Client: My target is a Rap1a immunity protein domain-containing protein from Sphingomonas.

Target sequence: MRKLLLGIAALGLAAPASAEMTLGQFLVKANALKAKGMMAVFSKDLKPVMAEMKSASAQLKTEGERRKAAGLPMRTCPPKGTTMTSDELLAMLNAIPPAERGISLKDGLVRVMSAKFPCR

Starting binder: NNSGKIYFDEGGMAFNMEEALRDYILETLKSLKKNNKFDKKTEKSLSAFIDYLEKVKENKLKVDLDKIREYMRKFLKDLKKFLKEKGLQ

Consultant: Every structure and binding outcome here comes from computation rather than experiment.

Client: Binder Glu18 touches target Met50, Leu21 touches Val41, and Arg69 lies against Val41 and Phe42, hydrogen-bonding to Val41's backbone. Is my colleague right that Glu18→Trp/Leu21→Tyr/Arg69→Trp binds more poorly than the start, our template?

Consultant: Yes, as predicted. Trp18 adds target Leu46 and Tyr21 hydrogen-bonds to the Met38 and Val41 backbones, but Trp69 loses arginine's bond. Extra contacts need not mean better fit.

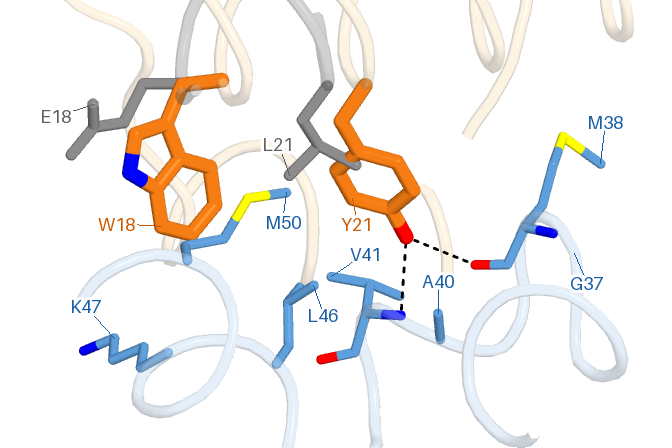
Leu21→Tyr and Glu18→Trp near Met38, Val41, Leu46 and Met50, with old side chains gray, new ones orange and target residues blue. In every panel, a dashed line is a polar contact in that particular model; the text counts only contacts that most of the models share.

Client: Ile25 grazes target Met38 and Val41. Does Ile25→Thr/Arg69→Ile make the binder stick better?

Consultant: No, predicted binding is far worse. Thr25 leaves the target, Ile69 cannot hydrogen-bond, and binder Tyr24 and Leu29 lose Met38. That hydrophobic patch may suit polar threonine poorly.

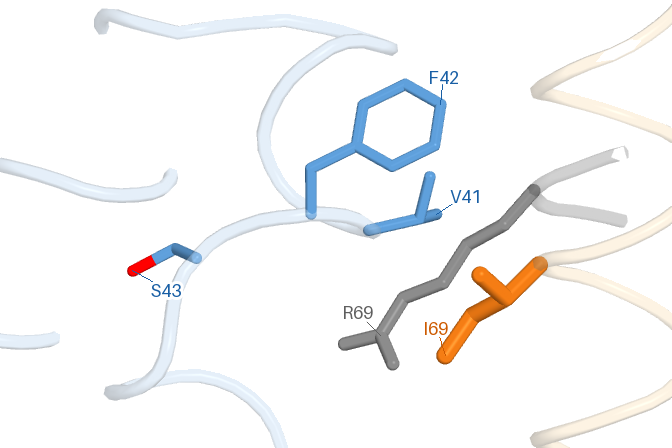
Arg69→Ile beside target Val41 and Phe42.

Client: Lys5 rests on target Thr83. What is your estimate for Lys5→Phe/Leu21→Trp/Arg69→Phe?

Consultant: It weakens binding greatly, by this estimate. Phe5 loses Thr83, Phe69 lacks the hydrogen bond, and Trp21 trades Val41 for Ala40, Leu46 and Met50. The rings may shift neighbors, since binder Met17 loses Met50.

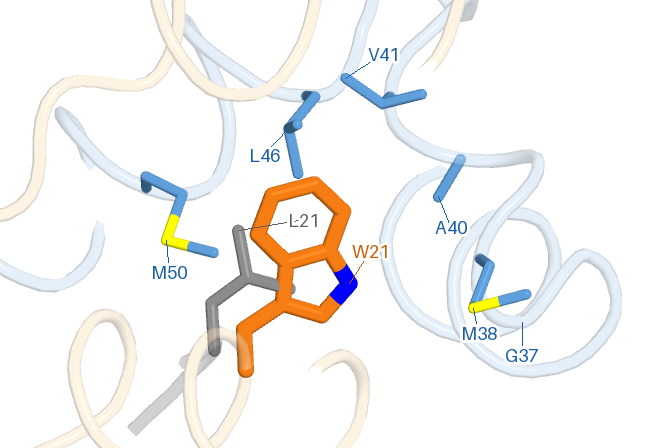
Leu21→Trp among target Ala40, Val41, Leu46 and Met50.

Client: Met17 touches target Met50 and Met53; Leu65, Leu46 and Lys47; Met72, Met38, Val41 and Phe42. Does Met17→Asp/Leu65→Phe/Met72→Val weaken or strengthen association?

Consultant: It weakens it sharply in the model. Asp17 keeps only Met50, Val72 only Phe42, and Phe65 nothing steady. Shorter side chains probably cannot cover this greasy surface as methionines do.

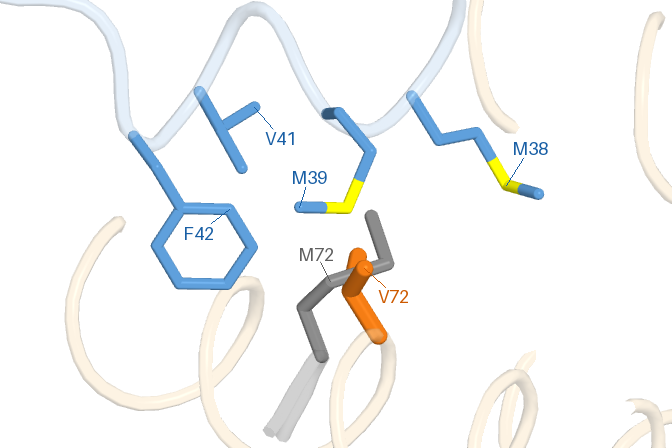
Met72→Val facing target Met38, Val41 and Phe42.

Client: Phe75, like Ile25, brushes target Met38. Is Ile25→Met/Arg69→Ile/Phe75→Trp beneficial?

Consultant: No, it is predicted to be inconsequential. Met25 and Trp75 both settle against Met38. Ile69 also appeared in a much poorer mutant, so its companions matter; fuller packing may offset the missing hydrogen bond.

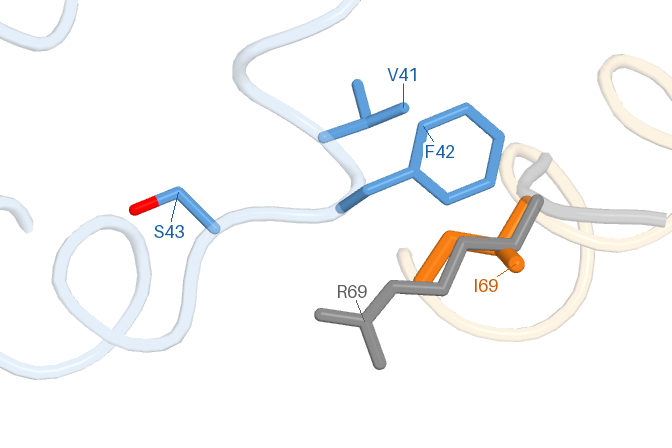
Arg69→Ile near target Val41, Phe42 and Ser43.

Client: Phe15 lies on target Met53 and Ser57. Say whether Lys5→Val/Phe15→Trp/Leu65→Met raises binding.

Consultant: It doesn't; predicted binding is flat. Val5 keeps Thr83, Trp15 holds Met53 and reaches Ser86, and Met65 moves to Val41. These look like even trades.

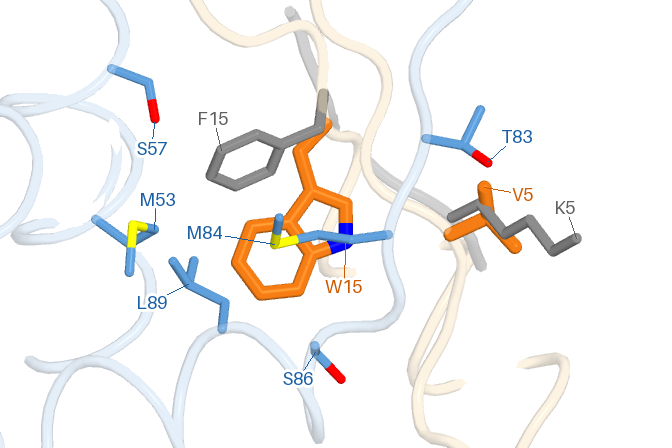
Phe15→Trp and Lys5→Val near target Met53, Thr83 and Ser86.

Client: Tyr24 covers target Gly37 and Met38. My colleague expects Tyr24→Ile/Arg69→Leu to bind more poorly. True?

Consultant: The prediction agrees. Ile24 loses both contacts, probably lacking the ring's reach, while Leu69 keeps its packing without the hydrogen bond.

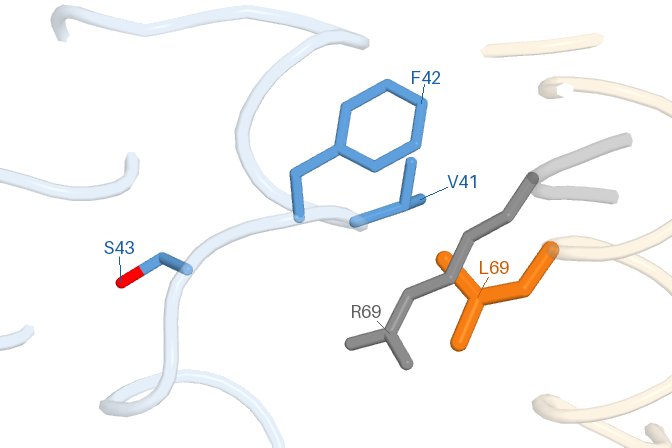
Arg69→Leu beside target Val41 and Phe42.

Client: Tyr7 touches target Thr83, Leu29 touches Met38, and Arg73 touches Phe42. Does Tyr7→Phe/Leu29→Pro/Arg73→Glu improve binding?

Consultant: No, it is predicted to be far worse, with no reliable placement on the target. Proline may disrupt the first helix, though the mutations cannot be separated.

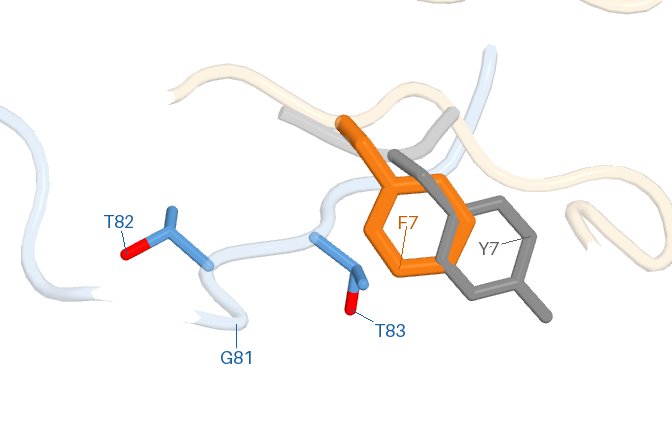
Tyr7→Phe near target Thr82 and Thr83.

Client: Phe8 nestles among target Pro78, Thr82, Thr83, Met84 and Met113. Does Phe8→Leu/Leu21→Met/Leu65→Trp strengthen, weaken or preserve binding?

Consultant: It preserves it, by this estimate. Leu8 retains the backbone hydrogen bond to Thr82, losing Thr83 and Met84 but gaining Phe117. Met21 and Trp65 both reach Met50. Staying hydrophobic may be enough here.

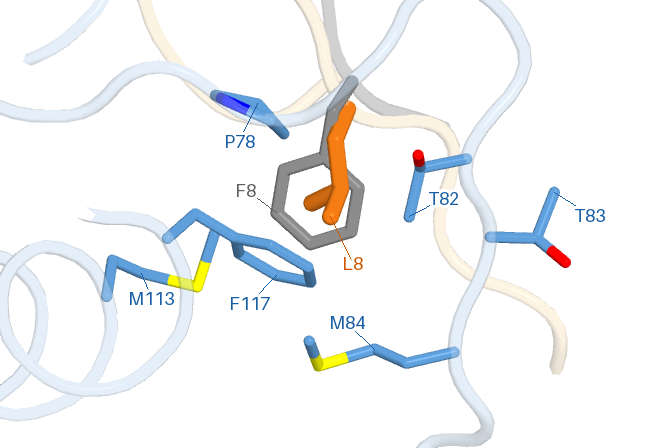
Phe8→Leu among target Pro78, Thr82, Met113 and Phe117.

Client: Leu21, Arg69 and Met72 all meet target Val41. Which way does Leu21→Asp/Arg69→Glu/Met72→Leu move association?

Consultant: Far weaker, as computed, and no dependable pose emerges. Burying two carboxylates against a nonpolar patch is plausibly costly.

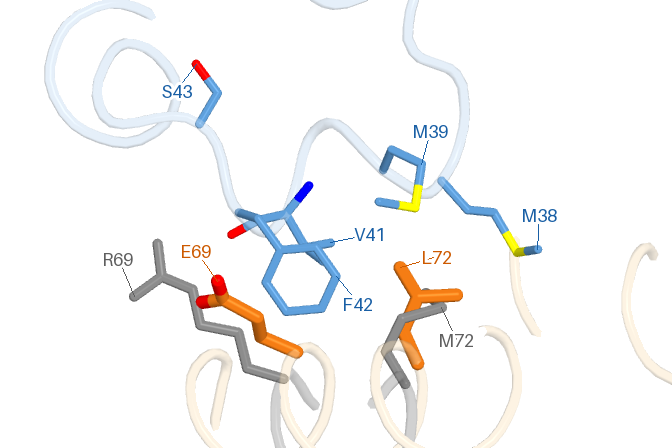
Arg69→Glu and Met72→Leu overlaid on the template's pose, near target Met38, Val41 and Phe42.

Client: Glu18 touches target Met50, and Leu32 skims Met38. Can Glu18→Leu/Leu32→Asn be considered beneficial?

Consultant: No, the predicted effect is negligible. Leu18 still touches Met50 and Asn32 still skims Met38, suggesting both sit at a tolerant rim.

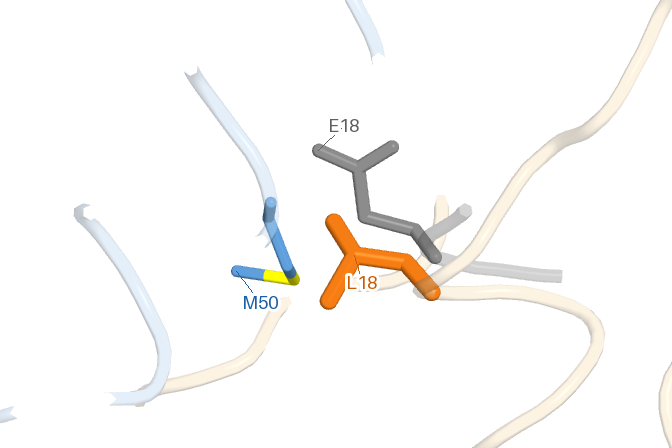
Glu18→Leu beside target Met50.

Client: Leu29 meets target Met38, and both arginines, 69 and 73, meet Phe42. Say whether Leu29→Phe/Arg69→Gln/Arg73→Lys raises binding.

Consultant: It doesn't; it lowers predicted binding. Those contacts survive, and Gln69 even keeps the hydrogen bond, so that bond alone seems insufficient. Lost packing between Gln69 and target Val41 may contribute.

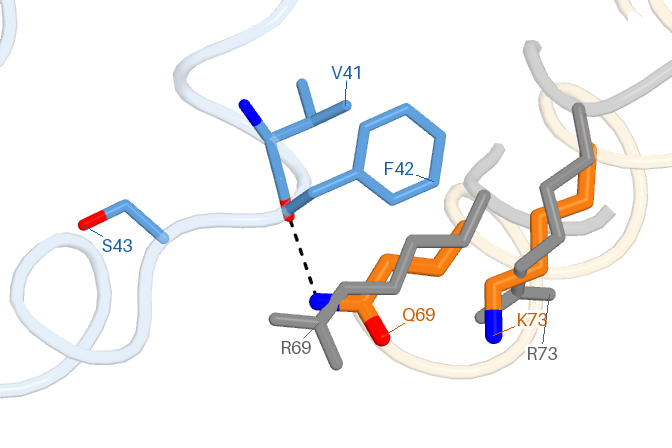
Arg69→Gln and Arg73→Lys near target Val41 and Phe42.

Client: Gly11 hovers near target Gly64 and Glu65, Phe15 covers Met53 and Ser57, and Ile25 grazes Met38 and Val41. Does Gly11→Lys/Phe15→Val/Ile25→Leu bind more poorly, as my colleague thinks?

Consultant: No, it is predicted to bind more strongly, and becomes the template. Lys11 lies against Gly64 and Glu65, where positive charge could suit the glutamate. Leu25 engages Met38 and Val41, and binder Tyr24 gains a hydrogen bond to Met38's backbone. Together these may outweigh Val15's lighter contact and binder Asp9's lost salt bridge.

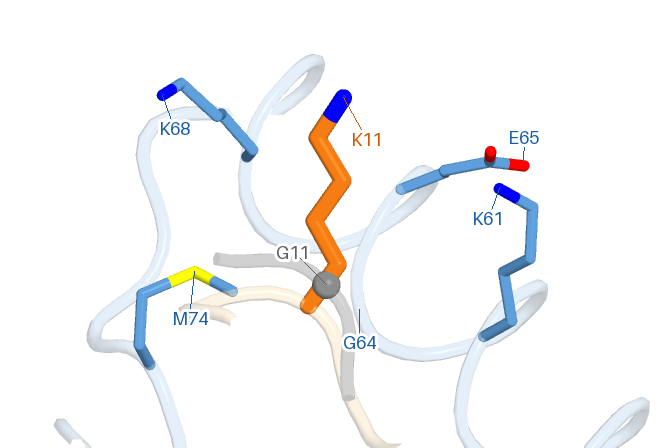
Gly11→Lys near target Gly64, Glu65 and Lys68.

Client: Ile6 touches target Ser86 and Leu89, its backbone pairing with Met84; Leu65 touches Leu46 and Lys47. Does Ile6→Phe/Leu65→Lys help it stick?

Consultant: No, modelled binding worsens. Phe6 adds Met53, but binder Phe8 and Met13 lose contacts, perhaps displaced by the ring. Lys65 loses both partners, possibly repelled by Lys47.

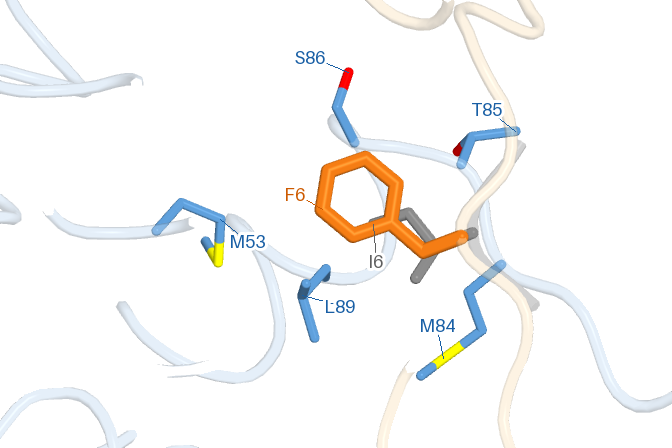
Ile6→Phe among target Met53, Met84, Ser86 and Leu89.

Client: Neither Ala20 nor Glu85 steadily touches the target. What is your estimate for Ala20→Ile/Glu85→Lys?

Consultant: It strengthens binding, by this estimate, so both carry forward. Ile20 reaches target Ser86, plausibly filling a gap. Lys85 makes no steady contact, though an indirect contribution remains possible.

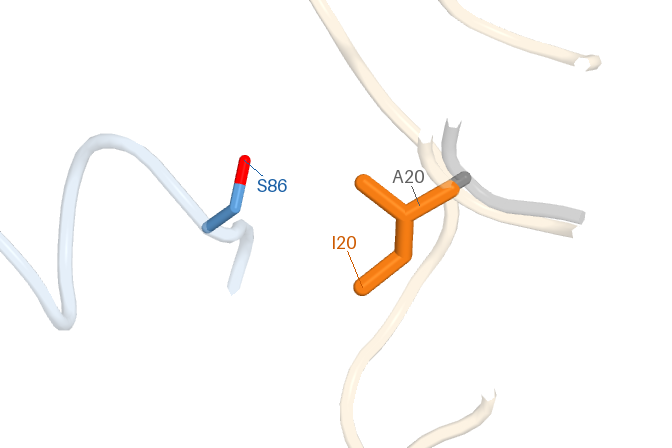
Ala20→Ile beside target Ser86.

Client: Asn2 is free, Met17 lies on target Met50 and Met53, and Leu21 now only brushes Val41, Leu46 and Met50. Does Asn2→Ala/Met17→Gly/Leu21→Gln weaken or strengthen association?

Consultant: It weakens it greatly, as predicted. Ala2 hardly engages, Gly17 gives up the methionine packing and may loosen the helix, and Gln21 sets a polar group against Val41.

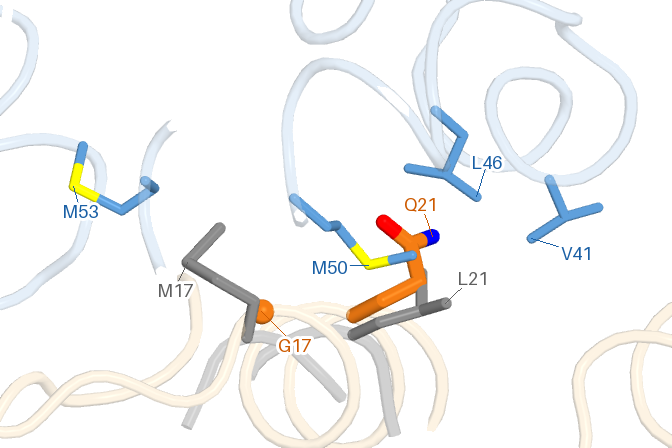
Leu21→Gln and Met17→Gly near target Val41, Met50 and Met53.

Client: Ala14 grazes target Ser57, while Glu19 and Leu83 have no steady partners. Is Ala14→Asp/Glu19→Ala/Leu83→Lys beneficial?

Consultant: Yes, in the prediction, and it becomes the template. None of the new residues steadily touches the target, so the cause is unclear. The loop may settle differently: binder Asp9 regains its salt bridge to Lys61, Phe8 reaches Phe117, and Val15 meets Met53.

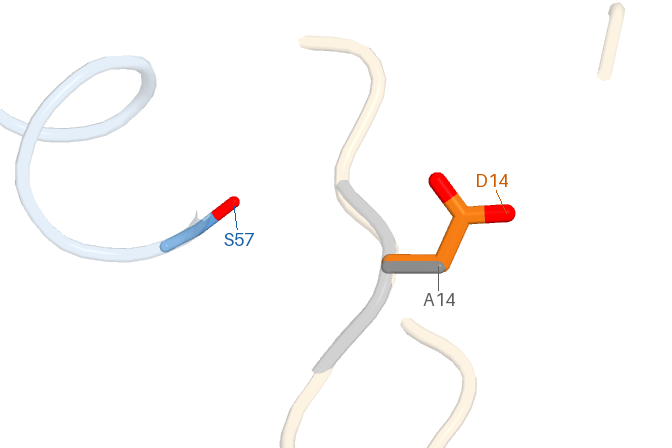
Ala14→Asp near target Ser57.

Client: Ile6 touches target Ser86 and Leu89, Val15 touches Met53, and Glu18 touches Met50. Say whether Ile6→Thr/Val15→Ala/Glu18→Val raises binding.

Consultant: It doesn't; predicted binding falls. Thr6 keeps only the backbone bond to Met84, Ala15 loses contact, and Val18 scarcely reaches Met50. Smaller side chains probably leave gaps.

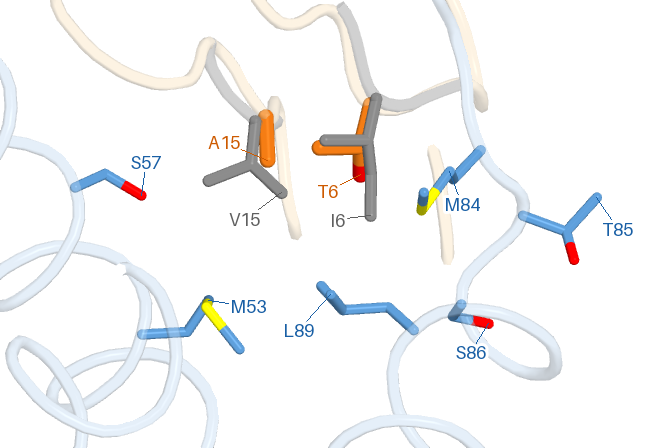
Ile6→Thr and Val15→Ala near target Met53, Met84, Ser86 and Leu89.

Client: Which design is best overall?

Consultant: The one carrying Gly11→Lys/Ala14→Asp/Phe15→Val/Glu19→Ala/Ala20→Ile/Ile25→Leu/Leu83→Lys/Glu85→Lys. It is predicted to bind far better than the start, with a confidently modelled interface.

Final binder: NNSGKIYFDEKGMDVNMEAILRDYLLETLKSLKKNNKFDKKTEKSLSAFIDYLEKVKENKLKVDLDKIREYMRKFLKDLKKFKKKKGLQ

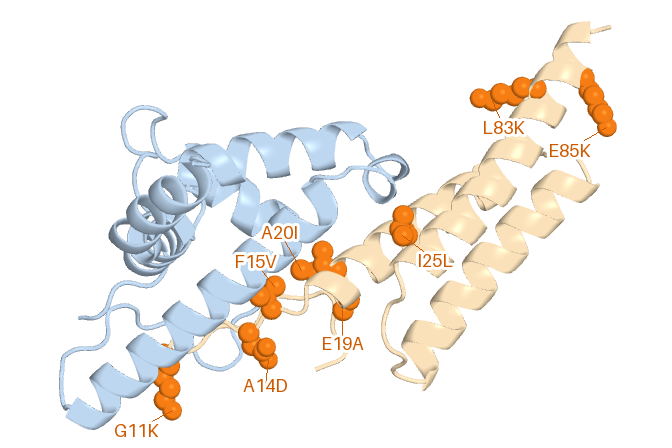
The final complex, with the target pale blue, the binder pale orange and side chains that differ from the start as orange spheres.

Client: What does this target want from a binder?

Consultant: The predictions favor broad hydrophobic coverage with a few polar anchors. In the binder's loop, Ile6 and Phe8 pair backbones with target Met84 and Thr82 while their side chains pack, and Met13 covers Leu60 and Leu109. Asp9 and Glu10 form salt bridges with target Lys61 and Lys68, and Lys11 lies by Glu65.

Binder Val15 and Met17 cover target Met53, and Met17 also Met50, while Ile20 reaches Ser86. Target Met38, Val41 and Phe42 suit binder Tyr24, Leu25, Met72 and Leu76, together with Arg69, which offers both packing and a hydrogen bond. No mutant replacing that arginine comes out ahead.

The predictions disfavor polar or large aromatic residues at binder position 21, shrinking 17 or 72, threonine at 6 or 25, lysine at 65, and proline in the first helix. Because every mutant combines mutations, each of these preferences remains an inference.